# Single and paired substitutions in a nanobody against an acyltransferase

The target was acyl-ACP–UDP-N-acetylglucosamine O-acyltransferase from Lachnospiraceae.

Target sequence, possibly one domain of the protein: MKEYEVIQEITNACGGSNVPQTTITEMELEDIEAYVKSKHPKDFDRAVREEMEDGGVKYTLALGAVTYKYVFNEI

Starting nanobody, numbered like the target sequentially along the chain shown: DVQLVESGGGVVQPGGSLRLSCVASGYAVSDMSMGWYRQAPGKEREKVAHITTLGTTSYADSAKGRFTISRDESKNTVYLQMNSLRPEDTAAYYCRAVTTRGLDAYWGQGTLVTVSS

This is the structural model for those sequences.
């Protein structure tokens, strides 16, 4: 178990608003990949994972008009 | 467009103190996850301290008890207070931010800290 800052951004192109919905939580996780899969069990195979220079991890799921982004920063 | 400008580096004797500043523009520091990193010559860049968007702080083992990260929203600035400095703290120090909109990372250009007698 490690403690993470989890930043989630949801962008909906069909809504006419350009303001994304951002949620920030701090939680203990054993496996950040499993966490993202639990949120998107049917679509996880479409996720793009990027390692950031500082060791942070970013996931992007572009699901039609809705895009989900996650950043995991170890605390 | 986010810019981070570090300042406050210099030459100090062992046991001395410095306060580094990272002034942000283009984004509020309260809406970013921010940290301080350092890189000594011939070494890999390492995290020194981090302050999350919600204000939780964390430190590398080498910094605990000596360094303090904080932020001042009114000046849009994040600080690193470095006390009891040692020669092994000699490095270039960099500010880093991750924005909570776009989730992009930004780096400053660095400020040099030299600890020598």
């Amino acid at each position: 178990m490690k403690e993470y800052e989890v930043i989630q951004e949801i962008t909906n192109a069909c809504g006419g608003s350009n303001v994304p919905q951002t949620t920030i939580t701090e939680m203990e996780l054993e496996d950040i990949e499993a966490y993202v899969k639990s949120k998107h069990p049917k679509d996880f195979d479409r996720a793009v994972r990027e390692e950031m220079e500082d060791g942070g991890v970013k996931y992007t799921l572009a699901l039609g008009a809705v895009t989900y982004k996650y950043v995991f920063n170890e605390i | 467009d986010v810019q981070l400008v570090e300042s406050g580096g210099g030459v100090v004797q062992p046991g001395g103190s410095l306060r580094l500043s990272c002034v942000a523009s283009g984004y509020a520091v309260s809406d970013m996850s921010m940290g301080w990193y350092r890189q000594a010559p011939g070494k890999e860049r390492e995290k020194v301290a981090h302050i999350t968007t919600l204000g939780t702080t964390s430190y590398a083992d080498s910094a605990k008890g000596r360094f303090t990260i904080s932020r001042d929203e009114s000046k849009n600035t994040v600080y690193l207070q470095m006390n009891s400095l040692r020669p092994e703290d000699t490095a270039a120090y960099y500010c880093r931010a991750v924005t909570t909109r776009g989730l992009d990372a930004y780096w400053g250009q660095g400020t040099l800290v030299t600890v020598s007698s």

Structures and binding outcomes alike were computed here; none was measured.

## 1. T56Y/R101I

The T56Y/R101I mutant's grip on the target was predicted to be looser than before, so the starting design remained the running best. T56, in CDR2, had hydrogen-bonded to the target's E26; Y56 kept that bond and added packing against E26 and I75. In CDR3, I101 still lay against P20, as R101 had. Elsewhere, the binder's T52 lost its hydrogen bond to E26 and its packing on I75, and K47 lost its bond to the backbone of E74. The larger tyrosine may have disturbed these neighbors, although the paired substitution leaves the cause open.

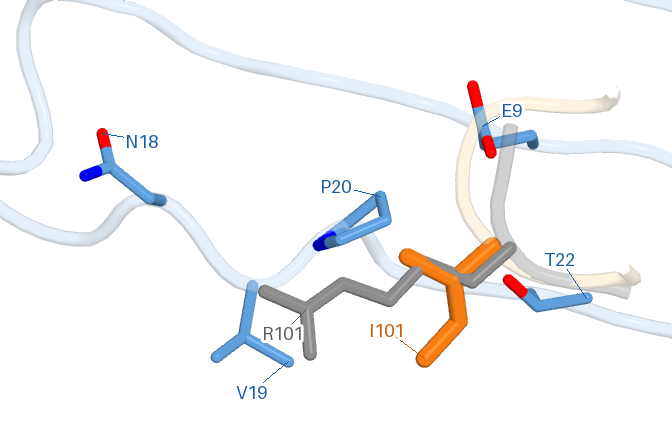
Close-up of R101I, with the old side chain in gray, the new one in orange and target residues, including P20, V19 and E9, in blue. Here and below, any dashes link polar atoms that lie close in one sampled model; only those that persist from model to model count as bonds in the text.

## 2. R101Y

Looking at R101Y alone, the predicted binding verdict was unfavorable, and the substitution was not carried forward. R101 sits in CDR3, where its side chain packed against the target's P20. Y101 made the same contact. An aromatic ring is a reasonable partner for proline, but the listed contacts do not explain the loss.

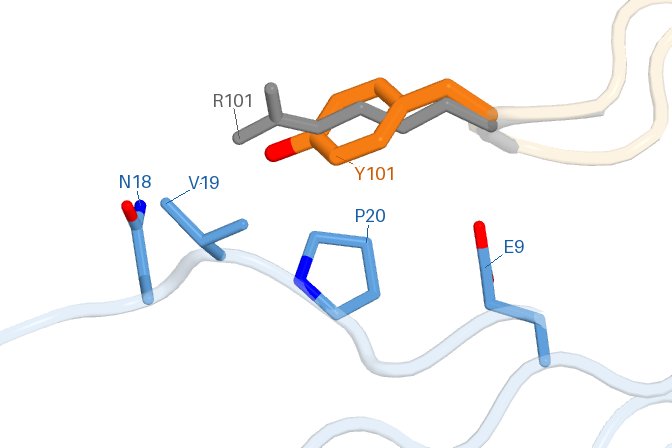
Close-up of R101Y beside the target's E9, N18, V19 and P20.

## 3. T52A/G102E

If T52A/G102E had gone ahead, the running best would, by prediction, have been about matched as a binder of the target; the starting design was retained. In CDR2, T52 had packed on E5, E26 and I75 and hydrogen-bonded to E26, whereas A52 kept only marginal contact with E5 and E26. In CDR3, E102 retained the backbone hydrogen bond that G102 made to E9, added one to K58, and formed a salt bridge with K69. The new charge pairing may have offset the contacts lost at position 52, but the two effects were not separated.

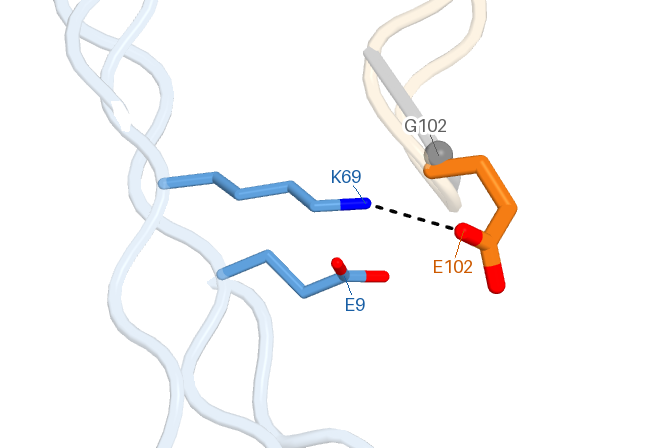
Close-up of G102E with the target's E9 and K69.

## 4. T56S/L103I

Against the target, the interface of the T56S/L103I mutant was predicted to be worse than that of the running best, which therefore stayed in place. T56 had hydrogen-bonded to E26. L103, in CDR3, had packed on I7, E9, K69, Y70 and V71 while its backbone hydrogen-bonded to K58. Neither replacement side chain could be positioned reliably, so no detailed account of the new contacts is possible. Isoleucine is as greasy as leucine but differently branched, and may have filled the L103 site less well; the share due to T56S is unknown.

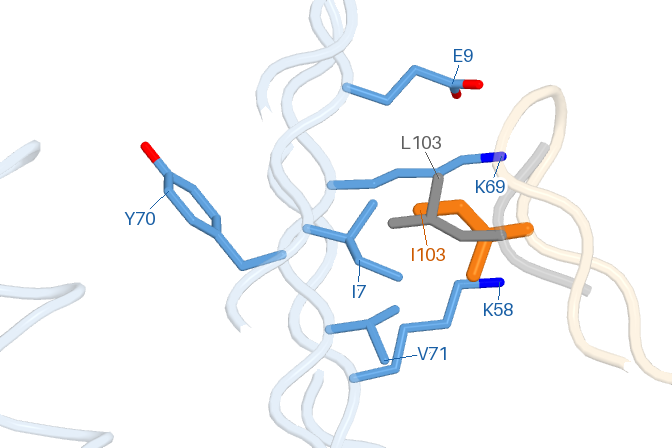
Close-up of L103I with target residues I7, E9, K58, K69, Y70 and V71.

## 5. T100I/R101F

The T100I/R101F pair was predicted to weaken binding, and the starting design was kept. Both residues lie in CDR3. T100 had packed on the target's I7 and I24 and formed a backbone hydrogen bond to T22, while R101 had packed on P20. The modelled positions of I100 and F101 were too uncertain to interpret. Both substitutions added hydrophobic character, which evidently brought no predicted benefit in this combination, but the contacts do not show why.

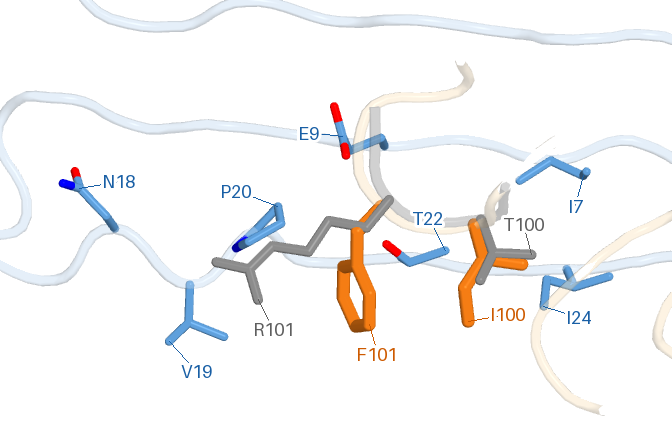
Close-up of T100I and R101F near the target's I7, P20, T22 and I24.

## 6. V98L

The complex between the target and the V98L mutant was predicted to bind more tightly than the running best, and V98L was carried forward. V98, in CDR3, had made only marginal contact with M52 and V71, whereas L98 packed properly against V71. This came despite losses elsewhere: the binder's L103 no longer packed on E9 or Y70, and D104 lost its salt bridge with K58. The likely reason is size, since leucine offers more hydrophobic surface to the target's valine.

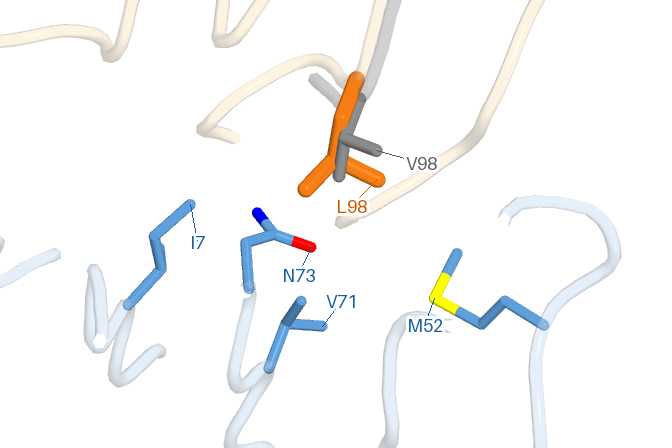
Close-up of V98L with the target's I7, M52, V71 and N73.

## 7. S58Y

The S58Y mutant's grip on the target was predicted to be much looser than before, and the V98L design remained the running best. S58, in CDR2, had packed on I75 near the end of the target chain. Y58 touched the same residue, and L103 regained its contact with E9. The contact list therefore shows no loss to account for so large a penalty; the much greater bulk of tyrosine may simply have been poorly accommodated.

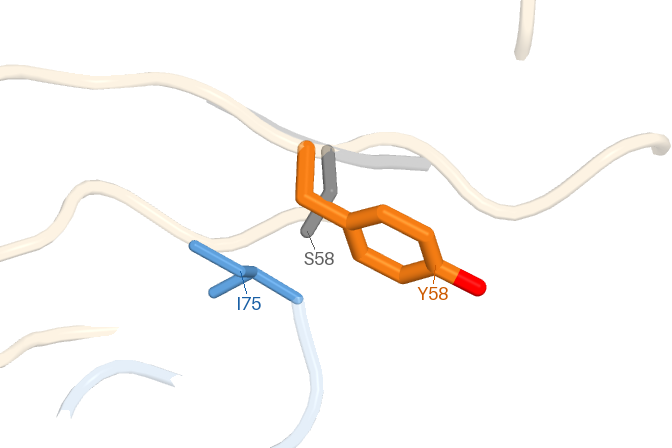
Close-up of S58Y beside the target's I75.

## 8. T57K/A105T

Looking at T57K/A105T, the predicted binding verdict was favorable, and both substitutions were carried forward. T57, in CDR2, had no steady contact with the target, and neither did K57. In CDR3, A105 and its replacement T105 each made only slight contact with M52. Elsewhere, the side chain of Y37 gained a hydrogen bond to the backbone of D54, and W107 packed on E53. The positive charge of lysine may suit a target rich in acidic residues, but the gain belongs to the pair as tested.

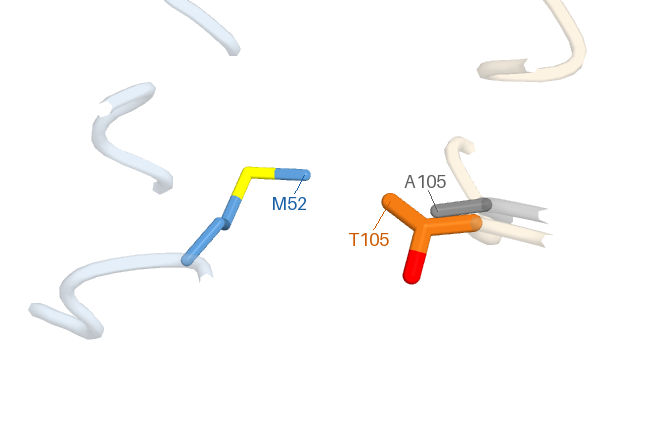
Close-up of A105T with the target's M52.

## 9. S33N/T100F

If S33N/T100F had gone ahead, the running best would, by prediction, have been the better binder of the target by a wide margin. The pair was dropped. N33, in CDR1, preserved the hydrogen bond that S33 made to E5. In CDR3, F100 kept the contact of T100 with I24 and added one with T22. However, L98 lost its packing on V71, and L103 lost its backbone hydrogen bond to K58. The bulky phenylalanine may have displaced the rest of the loop, though S33N cannot be excluded as a contributor.

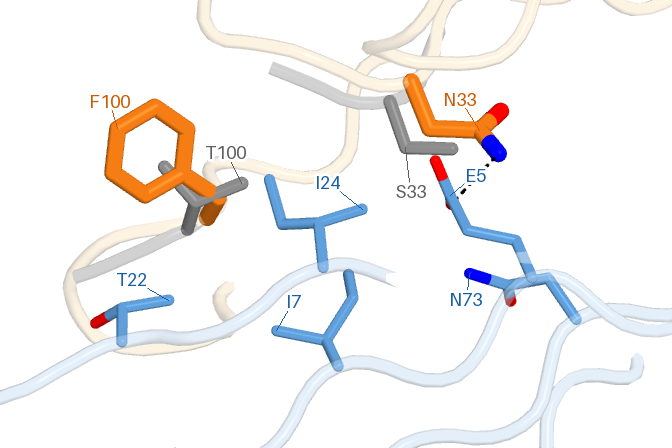
Close-up of S33N and T100F with the target's E5, I7, T22, I24 and N73.

## 10. R101E/L103Q

The interface of the R101E/L103Q mutant with the target was predicted to be far worse than that of the running best, which was left unchanged. E101 still packed on P20. At the other CDR3 position, L103 had packed on I7, E9, K69 and V71 and made a backbone hydrogen bond to K58. The side chain of Q103 hydrogen-bonded to the backbone of I7 but packed only on K58 and V71. Exchanging a hydrophobic side chain for a polar one probably cost much at this site, although the charge reversal at position 101 came with it.

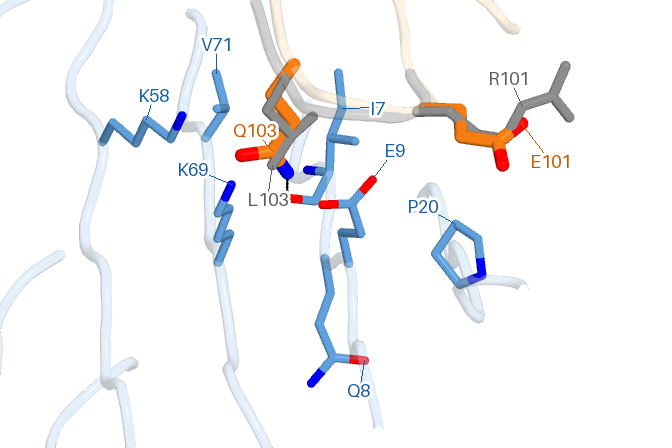
Close-up of R101E and L103Q with target residues including I7, P20, K58, K69 and V71.

## 11. T53V/T99R

The T53V/T99R pair was predicted to improve binding, and it was carried forward. T53, in CDR2, had packed on I24 and hydrogen-bonded to E5 through both backbone and side chain. V53 kept the backbone bond and the packing but gave up the side-chain bond. T99 and its replacement R99, in CDR3, had no steady contact with the target, and T100 lost its packing on I24. Valine's hydrophobic character may suit the site beside isoleucine, but the contribution of R99 was not isolated.

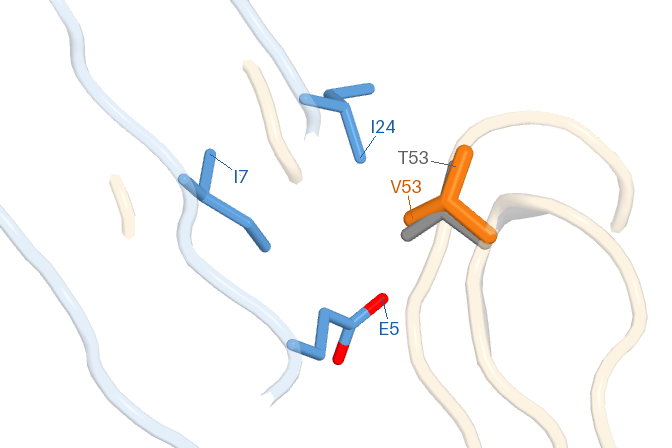
Close-up of T53V with the target's E5, I7 and I24.

## 12. V53Y

The complex between the target and the V53Y mutant was predicted to bind far less tightly than the running best, so V53 was retained. Y53 kept both the backbone hydrogen bond to E5 and the packing on I24. T100 regained its contact with I24, while the neighboring L54 lost its own. Tyrosine was probably too bulky for this position, crowding the adjacent leucine.

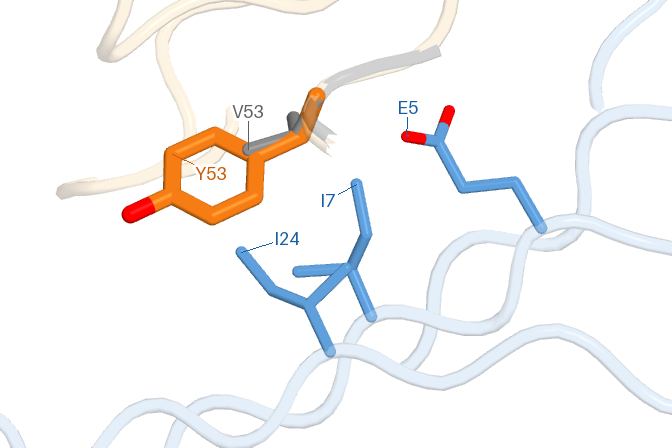
Close-up of V53Y with the target's E5, I7 and I24.

## 13. T52N

The T52N mutant's grip on the target was predicted to be far looser than before, and T52 was kept. Here T52 again packed on E5, E26 and I75 and hydrogen-bonded to E26. The placement of N52 was too uncertain for its contacts to be read. Asparagine's larger, more polar side chain may have fitted this closely packed site poorly.

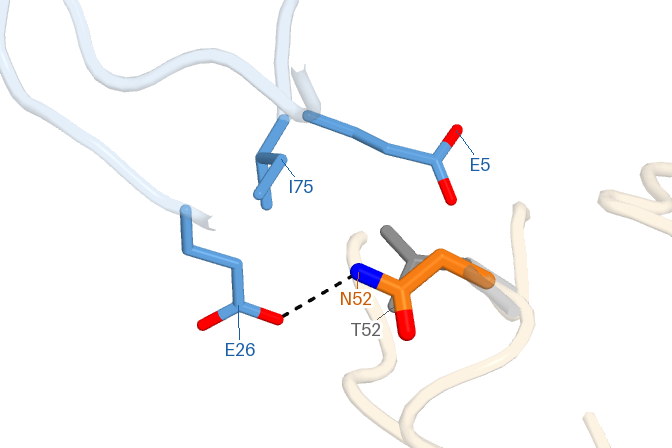
Close-up of T52N with the target's E5, E26 and I75.

## 14. R101Y

Looking at R101Y, now in the altered background, the predicted binding verdict was neutral, and R101 was retained. As in the starting design, arginine and tyrosine both packed on P20. The earlier penalty had thus faded, which suggests that the effect depends on the surrounding residues, though the contacts do not reveal how.

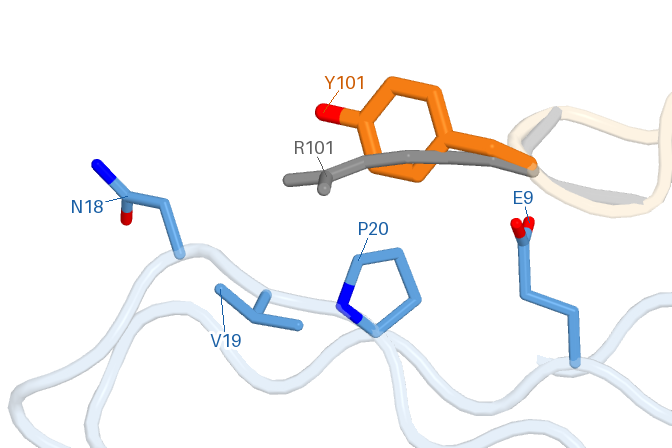
Close-up of R101Y in the later design, with the target's E9, N18, V19 and P20.

## 15. L98V/D104E

If L98V/D104E had gone ahead, the running best would, by prediction, have been much the better binder of the target; the pair was not adopted. V98 still packed on V71. E104 formed a salt bridge with K58, which D104 had only grazed, and L103 gained packing on Y70. The added contacts evidently did not compensate. Valine's smaller hydrophobic surface may account for part of the loss, but D104E was not tested separately.

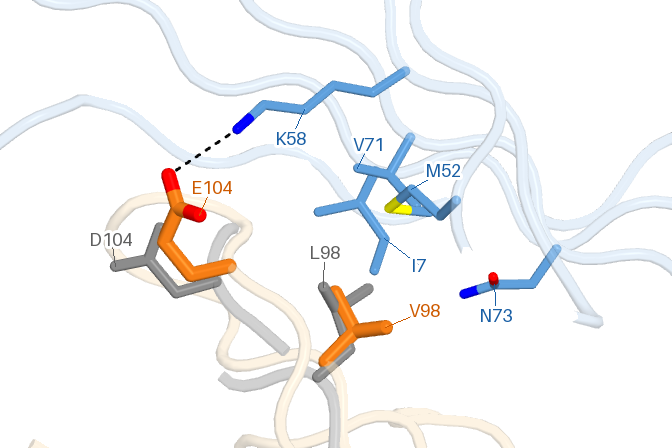
Close-up of L98V and D104E with the target's I7, M52, K58, V71 and N73.

## 16. G102Y

The interface of the G102Y mutant with the target was predicted to be worse than that of the running best, and G102 was kept. Y102 preserved the backbone hydrogen bond to E9, and T100 regained packing on I24. Since no contact was lost, the likeliest explanation is the bulk of tyrosine at a position that had carried no side chain.

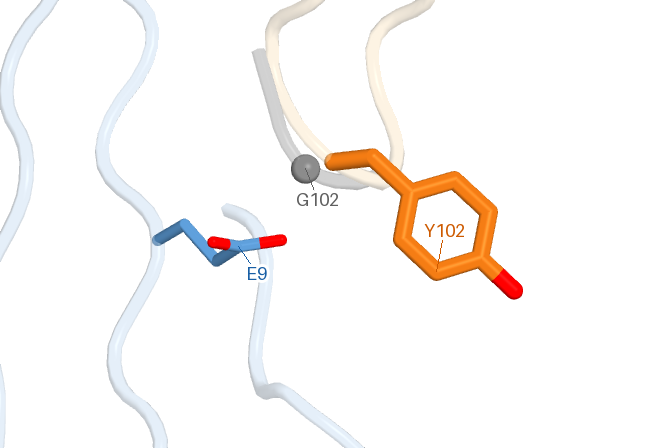
Close-up of G102Y with the target's E9.

## The final design

The overall best was the design carrying V98L, T57K, A105T, T53V and T99R, predicted to bind far better than the starting nanobody.

Final nanobody sequence: DVQLVESGGGVVQPGGSLRLSCVASGYAVSDMSMGWYRQAPGKEREKVAHITVLGTKSYADSAKGRFTISRDESKNTVYLQMNSLRPEDTAAYYCRALRTRGLDTYWGQGTLVTVSS

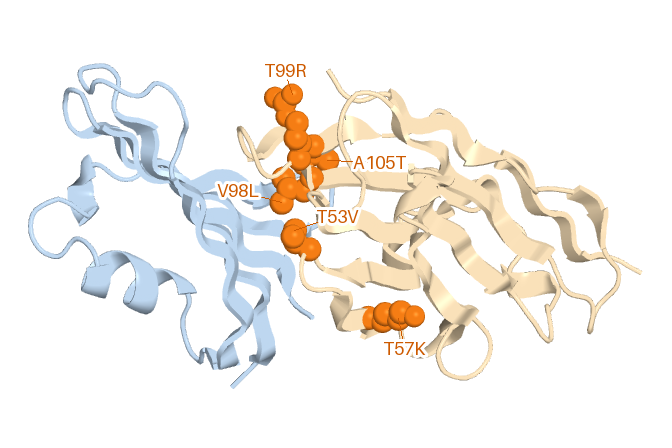
The whole final complex, with the target in pale blue, the binder in pale orange and the side chains that differ from the start as orange spheres.

## What this target wants from a binder

The predictions favor a compact CDR2 and a hydrophobic CDR3 core. At position 52, threonine combines packing with a hydrogen bond to E26; asparagine was strongly disfavored, while alanine was tolerated only alongside G102E. Position 53 favors a small side chain, with valine preferred to tyrosine, and position 58 favors serine over tyrosine. Threonine at 56 was never bettered, but its replacements were tested only in pairs.

In CDR3, leucine is favored at 98, facing V71, and at 103, across I7, K69 and V71, although the evidence at 103 comes from paired substitutions. Position 102 needs its backbone bond to E9 more than a side chain: tyrosine was disfavored, and glutamate broke even only in a pair. Position 101 gained nothing from any replacement, and larger hydrophobic residues at 100 appeared only in losing pairs. Lysine at 57 and arginine at 99 accompanied predicted gains without steady contacts, so positive charge near this acidic target is promising but unproven. The main things to avoid are added bulk in CDR2 and polar substitution at 103. A retained or added contact alone is no assurance of a better predicted binder.